Substitutions in a nanobody against a nucleotidyltransferase domain-containing protein

The starting design is a nanobody that sits against a mostly helical face of a nucleotidyltransferase domain-containing protein from the TACK group of archaea. All structures and outcomes here are computed predictions, untested by experiment.

Target sequence, possibly one domain of the protein: MSIEYFEIDLDRVVEVARRVLEKLDFVEVAVLFGSTLRRKTVRDIDIGVVLSTEPSLSLINEIASALESELGIPVDIVILNEAPPLLRFKALVEGLKITIKDATKYHYMITETFMELEDIREKLNTLSHNKDQYKSEY

Starting nanobody: QVKLEESGGGLVQAGGSLRLSCAASGSTSSIGSMGWFRQAPGKEREFVADIFWSDGSTYYADSVKGRFTIYRDNYKNTVYLQMNSLKPEDTAVYYCNAIHPRDIRAYWGQGTQVTVSS

The two are predicted to dock like this:
Amino acid sequence: MSIEYFEIDLDRVVEVARRVLEKLDFVEVAVLFGSTLRRKTVRDIDIGVVLSTEPSLSLINEIASALESELGIPVDIVILNEAPPLLRFKALVEGLKITIKDATKYHYMITETFMELEDIREKLNTLSHNKDQYKSEY
Amino acid sequence: QVKLEESGGGLVQAGGSLRLSCAASGSTSSIGSMGWFRQAPGKEREFVADIFWSDGSTYYADSVKGRFTIYRDNYKNTVYLQMNSLKPEDTAVYYCNAIHPRDIRAYWGQGTQVTVSS
């Protein structure tokens, strides 16, 4: 097999990740999401983060390296501050909570996610209504 | 879909206590969490407290931590917000919120007024 997989323990992943991330003052929220929640073996661990500062590639690499050093498993960091609303939903609502240092920011981001998703639904409904009205005039 | 009905608001003296209730009806079997937000006149709606159905974990805004307690009734789709040591800055309309992951929707109540006089 050329594909490398890692056996995981969710409780250990969360415990280690919490310990590492609580030392990083700029990490305000962290969640575990993706295939890790449903499988005993994975290629990597998906962690969504909400940062207090502007993200950069250097900062993302710092977070990933700190986690990989302790876990021994590749880590993929998703910056939720900039993520599309469906990805934010999958992480913040469906994800397993690692740390929530700022509960207010966490819940504001969830609220904003639903507002964005509802706005998308309304725009699609409006376009469908306009298309139906146009067709009936012919 | 889910309907939320708040009750228990009112006028109270600073240092007093109040308990809010929020009853959920409709498609309640898939509720993931319920909680409370508040909005004072001229301010943005702010988070107060939340409780998750899956593990019973609770979260609070720093401004209410230690004074407010959120809990649920295991036999009803109802959450409560016990508000102790109330301050004038707690004066707001309090909105119940429910997250319904399966529908990918958040539901809101109509709000209940809490007024804390100094």
């Amino acid at each position: 097999m050329s594909i490398e997989y890692f056996e995981i323990d969710l409780d250990r992943v969360v415990e280690v990740a919490r310990r590492v991330l609580e030392k990083l003052d700029f990490v305000e929220v962290a969640v575990l999401f993706g295939s890790t929640l449903r499988r005993k073996t994975v290629r990597d661990i998906d962690i969504g983060v909400v940062l207090s500062t502007e993200p950069s590639l250097s900062l993302i690499n710092e977070i990933a390296s700190a986690l990989e050093s302790e876990l021994g498993i590749p880590v993929d960091i998703v910056i939720l501050n900039e993520a599309p609303p469906l990805l934010r939903f999958k992480a913040l609502v469906e994800g397993l909570k690692i740390t929530i240092k700022d509960a207010t920011k966490y819940h504001y981001m969830i609220t904003e996610t639903f507002m964005e998703l509802e706005d998308i639904r309304e725009k699609l409904n409006t376009l469908s209504h306009n298309k139906d009205q146009y067709k009936s005039e012919y | 879909q889910v309907k939320l009905e708040e009750s228990g608001g009112g006028l109270v003296q600073a240092g007093g206590s109040l308990r809010l209730s929020c009853a959920a009806s409709g498609s309640t079997s898939s509720i993931g969490s319920m909680g409370w937000f508040r909005q004072a006149p001229g301010k943005e709606r702010e988070f107060v407290a939340d409780i998750f159905w899956s593990d019973g974990s609770t979260y609070y805004a720093d401004s209410v931590k230690g004074r407010f307690t959120i809990y649920r009734d295991n036999y009803k789709n109802t959450v409560y917000l016990q508000m102790n040591s109330l301050k004038p800055e707690d004066t707001a309309v309090y909105y119940c919120n429910a997250i319904h992951p399966r529908d990918i929707r958040a539901y809101w109540g109509q709000g209940t007024q809490v007024t804390v006089s100094s």

Residues are numbered sequentially along each chain, not by an antibody scheme. The nanobody's framework meets target Ala103, Thr104, His107 and Tyr108. CDR2 touches target Tyr106 and His107 and reaches the strand residues Lys97 and Ile100. CDR3 covers target Phe89, Val93, Phe114, Glu118 and Arg121. Each variant is made from, and compared with, the best design so far.

1. What happens when binder Tyr59, in CDR2, changes to Trp? Result: The variant is a poorer predicted binder and is dropped. Tyr59 rests against target Lys97 and Ile100, whereas Trp leaves the binding mode uncertain. The larger ring may fit poorly against this strand surface.

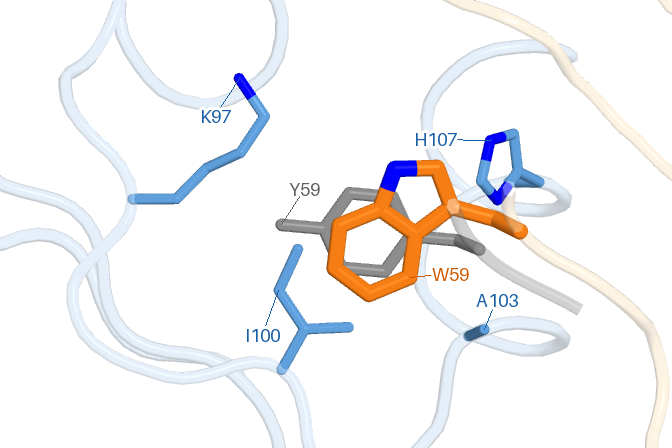
Tyr59 to Trp near target Lys97, Ile100, Ala103 and His107, with the old side chain gray, the new one orange and target residues blue. Throughout, dashed lines are the polar contacts of just the one model drawn; only those that persist from model to model count as bonds in the text.

2. How does binder Asp55 to Glu, in CDR2, fare? Result: It ranks lower and is not kept. Asp55 grazes target Lys97, but the longer Glu finds no lasting partner despite having the same charge. The backbone hydrogen bond between binder Arg45 and target Tyr108 also disappears.

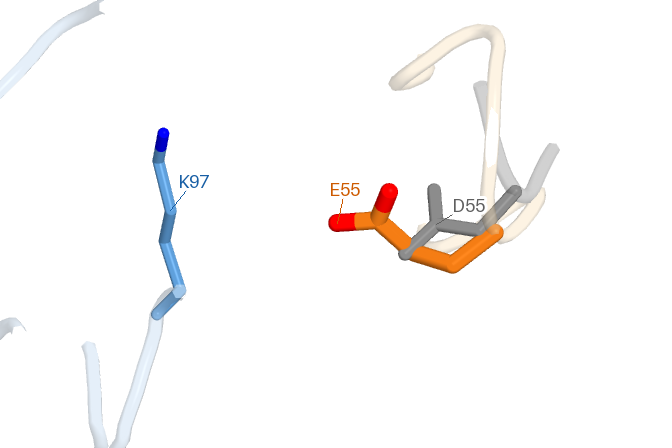
Asp55 to Glu, shown with target Lys97.

3. What follows from binder Tyr59 to Leu, with Pro101 to Phe and Arg105 to Gly in CDR3? Result: The variant scores far below the best design so far. The original residues touch target Lys97 and Ile100, Val93, and Glu118 and Arg121, respectively. With all three replaced, the nanobody cannot be placed reliably, and no single substitution can be blamed.

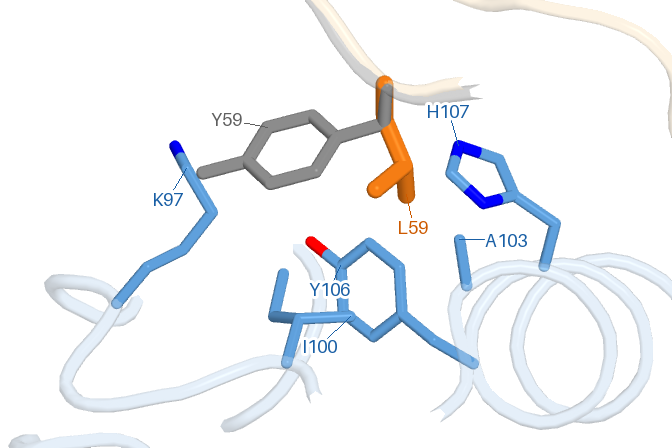
Tyr59 to Leu, overlaid on the earlier pose, near target Lys97, Ile100 and His107.

4. What does binder Phe52 to Tyr do in CDR2? Result: It is predicted to improve binding and is carried forward. Phe52 lies against target Lys97 and Tyr106, while Tyr forms a hydrogen bond to Tyr106. The added hydroxyl probably suits these neighbours, both of which have polar tips.

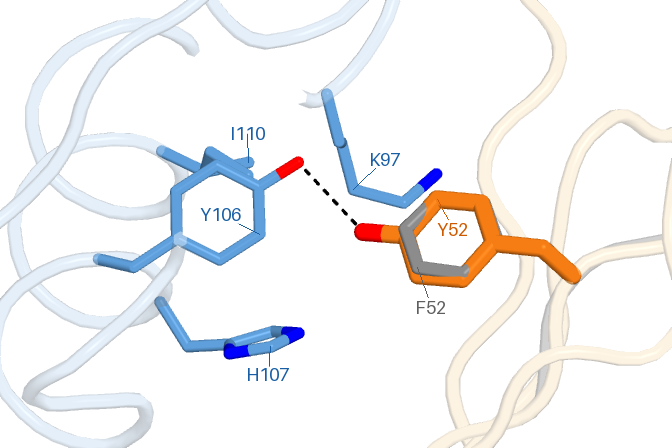
Phe52 to Tyr among target Lys97, Tyr106, His107 and Ile110.

5. How does binder Ile104 to Leu, in CDR3, compare? Result: It ranks far lower and is dropped. Ile104 touches target Phe89, and its backbone hydrogen-bonds to target Arg121; with Leu, the model settles on no dependable arrangement. The two side chains are equally large, so branching may matter here.

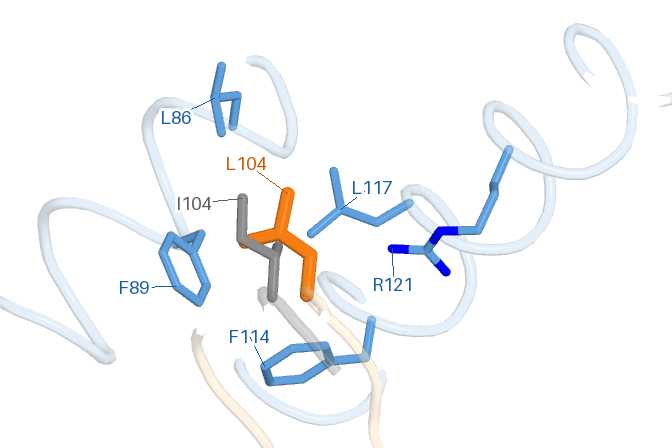
Ile104 to Leu near target Phe89, Phe114, Leu117 and Arg121.

6. What about binder Ser57 to Leu in CDR2, with Ile104 to Pro and Arg105 to Pro? Result: The combination is predicted to destabilize the complex greatly. Ser57 only brushes target Lys97, but the other two engage target Phe89, Glu118 and Arg121. The variant's placement is uncertain. Consecutive prolines could distort CDR3, though their effect is not isolated.

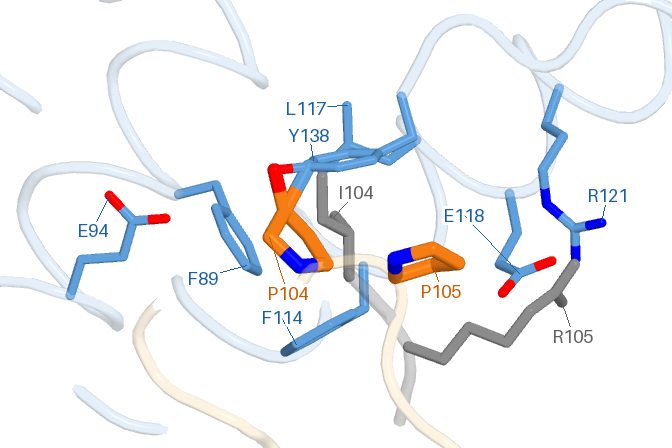
Ile104 to Pro and Arg105 to Pro near target Phe89, Phe114, Glu118 and Arg121.

7. How do binder Ser29 to Phe in CDR1, Trp53 to Phe in CDR2 and Ala106 to Gln in CDR3 fare together? Result: They give a much poorer predicted binder. Only Ala106 has a regular partner beforehand, target Phe114, and afterwards no trustworthy pose emerges. Polar Gln may suit that ring poorly, or the other substitutions may reshape their loops.

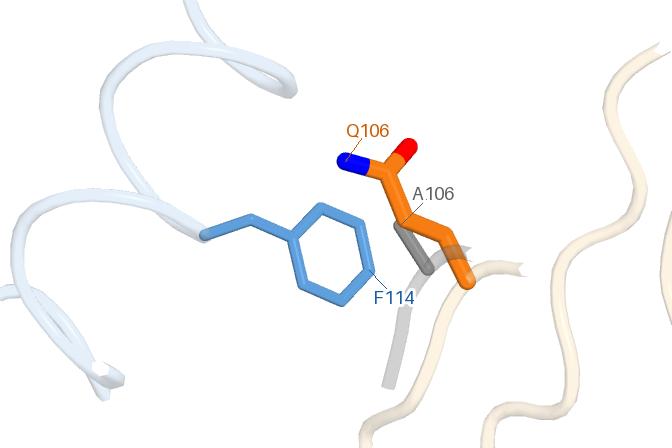
Ala106 to Gln beside target Phe114.

8. What happens with binder Ala106 to Trp? Result: It ranks about level, so Ala stays. Trp keeps the contact with target Phe114 and adds target Thr111. There appears to be room for bulk, although the extra contact brings no clear gain.

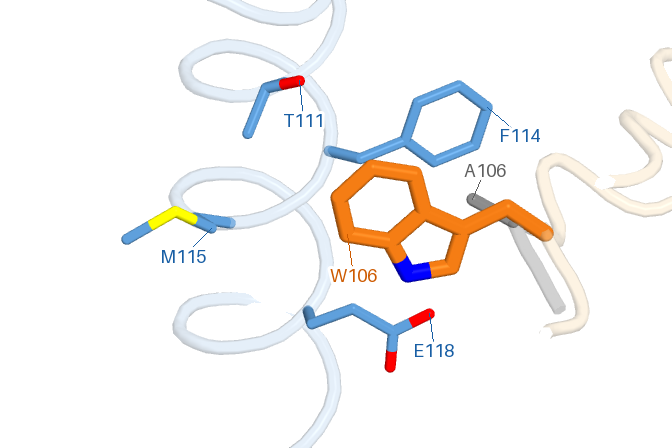
Ala106 to Trp near target Thr111, Phe114, Met115 and Glu118.

9. What comes of binder Asp50 to Leu in CDR2, with Pro101 to Ile and Arg105 to Trp? Result: The variant is predicted to impair binding severely. The original residues supply a hydrogen bond to target His107, contact with Val93 and a salt bridge to Glu118. The replacements cannot make those polar bonds, but the unresolved pose leaves the cause open.

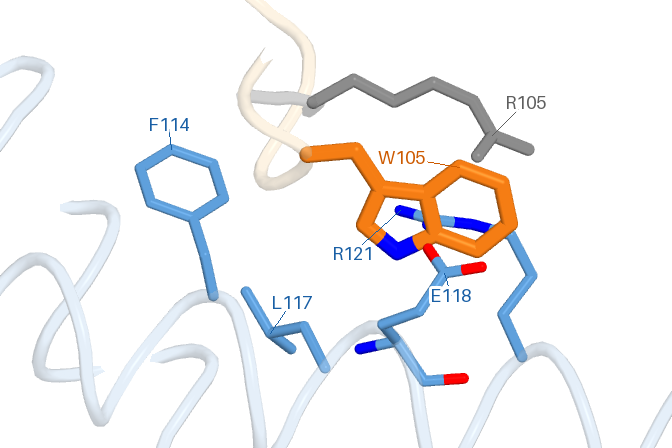
Arg105 to Trp, overlaid on the earlier pose, near target Phe114, Glu118 and Arg121.

10. How does binder Tyr52 to Glu compare? Result: It scores above the best design so far and replaces it. The hydrogen bond to target Tyr106 gives way to a salt bridge with target Lys97, and binder Phe37 and Phe47 gain contact with target Tyr108. Charge pairing and closer framework seating may both contribute.

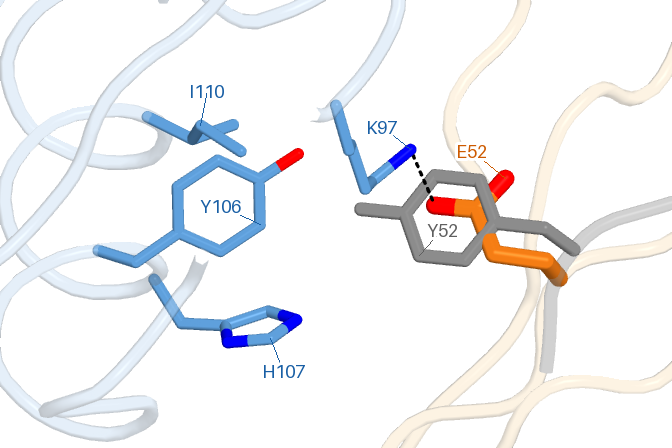
Tyr52 to Glu among target Lys97, Tyr106, His107 and Ile110.

11. What follows from binder Gly32 to Pro in CDR1, Glu52 to Phe, and Ile99 to Leu in CDR3? Result: The variant ranks far lower. Gly32 has no stable partner, Glu52 pairs with target Lys97, and Ile99 leans on target Phe114. Phe cannot form that salt bridge, but with three substitutions and an uncertain pose, the cause is unclear.

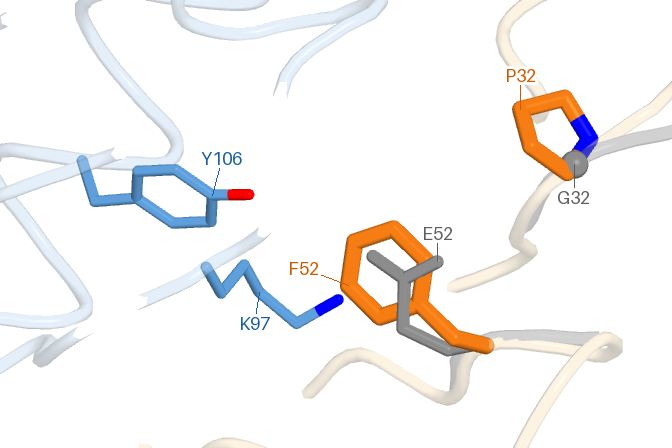
Glu52 to Phe and Gly32 to Pro, shown with target Lys97 and Tyr106.

12. What does binder Arg105 to Leu do? Result: It is predicted to impair binding greatly, so Arg stays. Arg105 pairs with target Glu118 and lies along the like-charged target Arg121; Leu only skims those residues and Phe114. Binder Phe37 and Phe47 also lose target Tyr108. Short, branched Leu may fit this charged patch poorly.

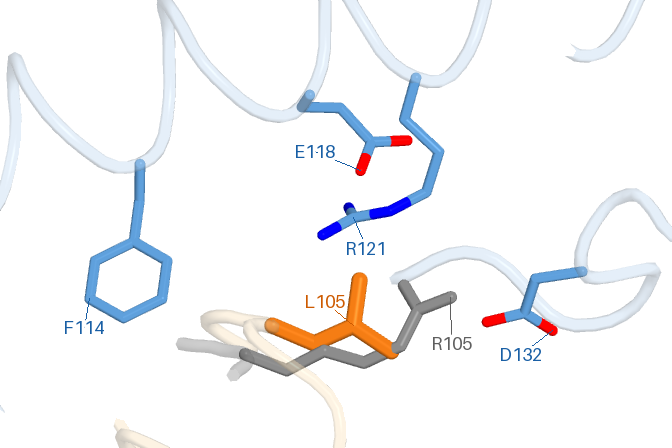
Arg105 to Leu near target Phe114, Glu118, Arg121 and Asp132.

13. How does binder Ile104 to Ala fare? Result: It is a poorer predicted binder and is discarded. Both the contact with target Phe89 and the backbone hydrogen bond to target Arg121 survive, so the pattern of contacts does not explain the drop. Ala may simply bury less nonpolar surface.

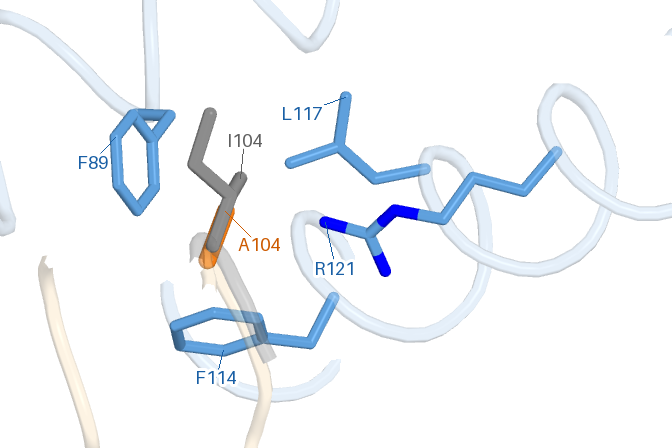
Ile104 to Ala near target Phe89, Phe114, Leu117 and Arg121.

14. What about binder Ala106 to Leu? Result: It is predicted to stabilize the complex and is kept. Leu reaches target Thr111 as well as Phe114. Binder Phe37 gains target His107, while binder Tyr59 loses target Lys97. Trp reaches the same two partners without benefit, suggesting that a medium-sized nonpolar side chain fits better.

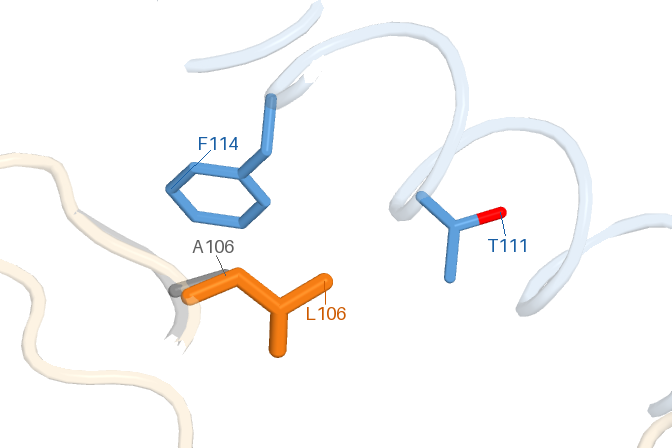
Ala106 to Leu beside target Thr111 and Phe114.

15. How do binder Asp50 to Thr, Glu52 to Tyr and Arg105 to Met fare together? Result: The variant ranks higher, and all three are carried forward. Thr50 still touches target His107 but loses Asp's hydrogen bond. Tyr52 gives up the salt bridge to target Lys97, instead lying against His107 and hydrogen-bonding to it. Met105 loses the bridge to target Glu118 and only grazes Phe114 and Arg121. Binder Tyr59 regains Lys97. No substitution can be credited alone, but neither salt bridge seems indispensable.

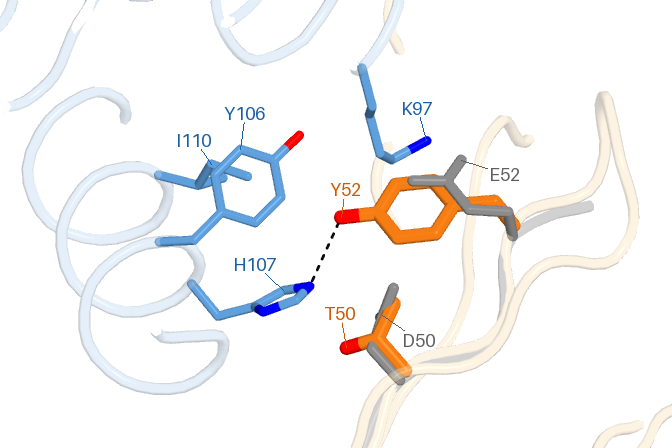
Glu52 to Tyr and Asp50 to Thr near target Lys97, Tyr106, His107 and Ile110.

16. What does binder Asp103 to Glu do in CDR3? Result: Predicted binding is essentially unchanged, and Asp stays. Either acid makes only glancing contact with target Arg121, so the extra length seems to matter little.

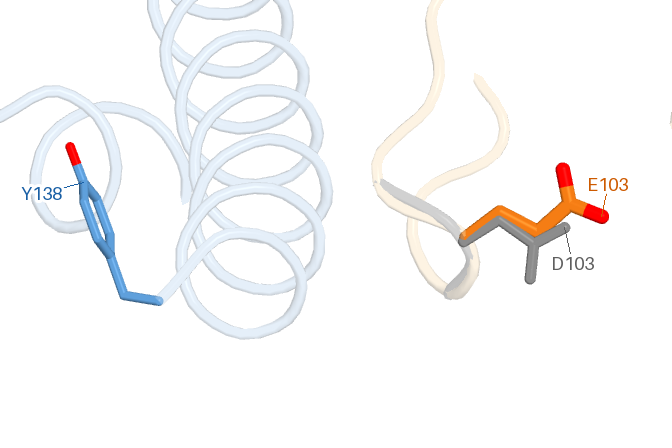
Asp103 to Glu, shown with target Tyr138.

17. What happens with binder Tyr52 to Leu, Pro101 to Ser and Ile104 to Leu? Result: The variant scores far below the best design so far. The original residues meet target His107, Val93 and Phe89, respectively, and without them the pose is unreliable. Leu104 causes a large drop alone in variant 5, so it may account for much of this one.

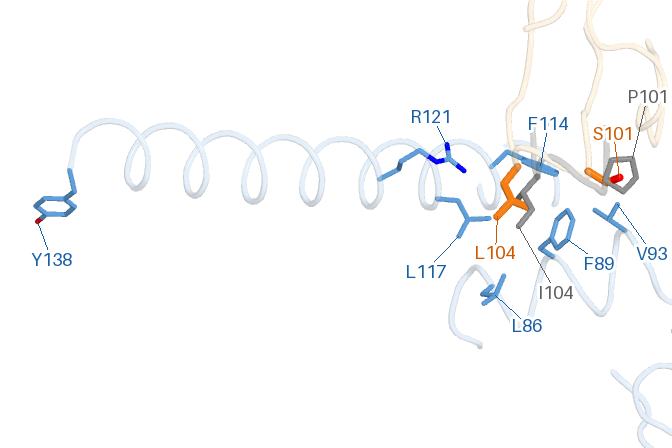
Ile104 to Leu and Pro101 to Ser near target Phe89, Val93, Phe114 and Arg121.

18. How does binder Gly32 to Ala compare? Result: It ranks about the same, and Gly stays. Neither residue holds on to the target, and the loop appears to tolerate an added methyl group.

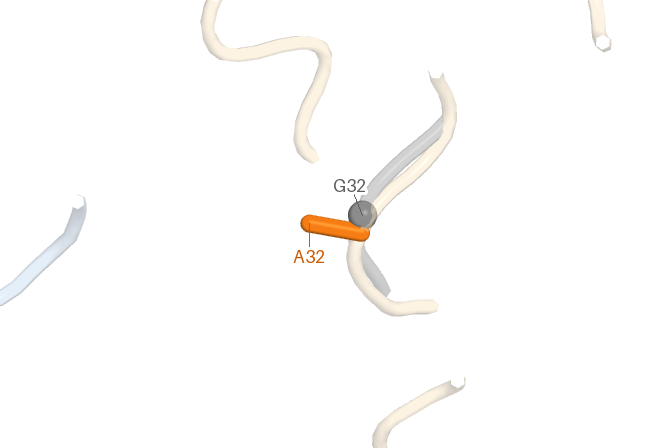
Gly32 to Ala, with no target residue close enough to be drawn.

The best design overall is variant 15, a far better predicted binder than the start, with a confidently modelled interface. It carries Asp50 to Thr, Phe52 to Tyr, Arg105 to Met and Ala106 to Leu.

Final nanobody: QVKLEESGGGLVQAGGSLRLSCAASGSTSSIGSMGWFRQAPGKEREFVATIYWSDGSTYYADSVKGRFTIYRDNYKNTVYLQMNSLKPEDTAVYYCNAIHPRDIMLYWGQGTQVTVSS

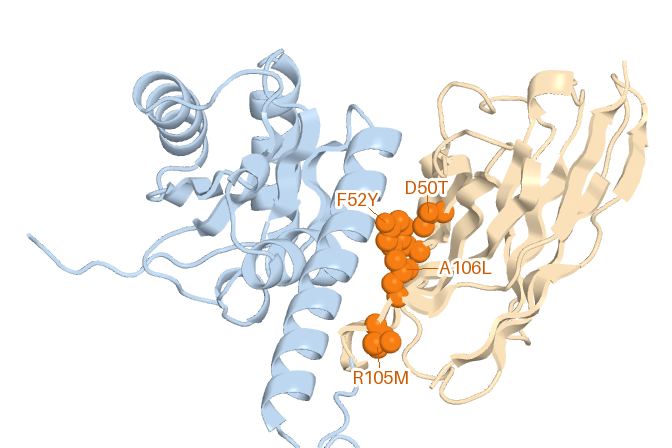
The final complex, with the target pale blue, the binder pale orange and side chains that differ from the start as orange spheres.

Against this target, the predictions favor a largely nonpolar, aromatic interface. Binder Phe37, Phe47 and Tyr59 cover the helix from target Ala103 to Thr111 and the strand residues Lys97 and Ile100. Position 52 does best with a side chain that makes a polar bond: Glu to target Lys97 or, alongside Thr50 and Met105, Tyr to target His107. In CDR3, Ile99 and a medium-sized nonpolar Leu106 meet target Phe114, Pro101 meets Val93, and Ile104 meets Phe89.

The predictions disfavor Trp at binder position 59, Glu at 55, Ala and especially Leu at 104, and Leu at 105. Every variant that replaces Pro101 also ranks far lower, though always with other substitutions present, so keeping it is the cautious choice.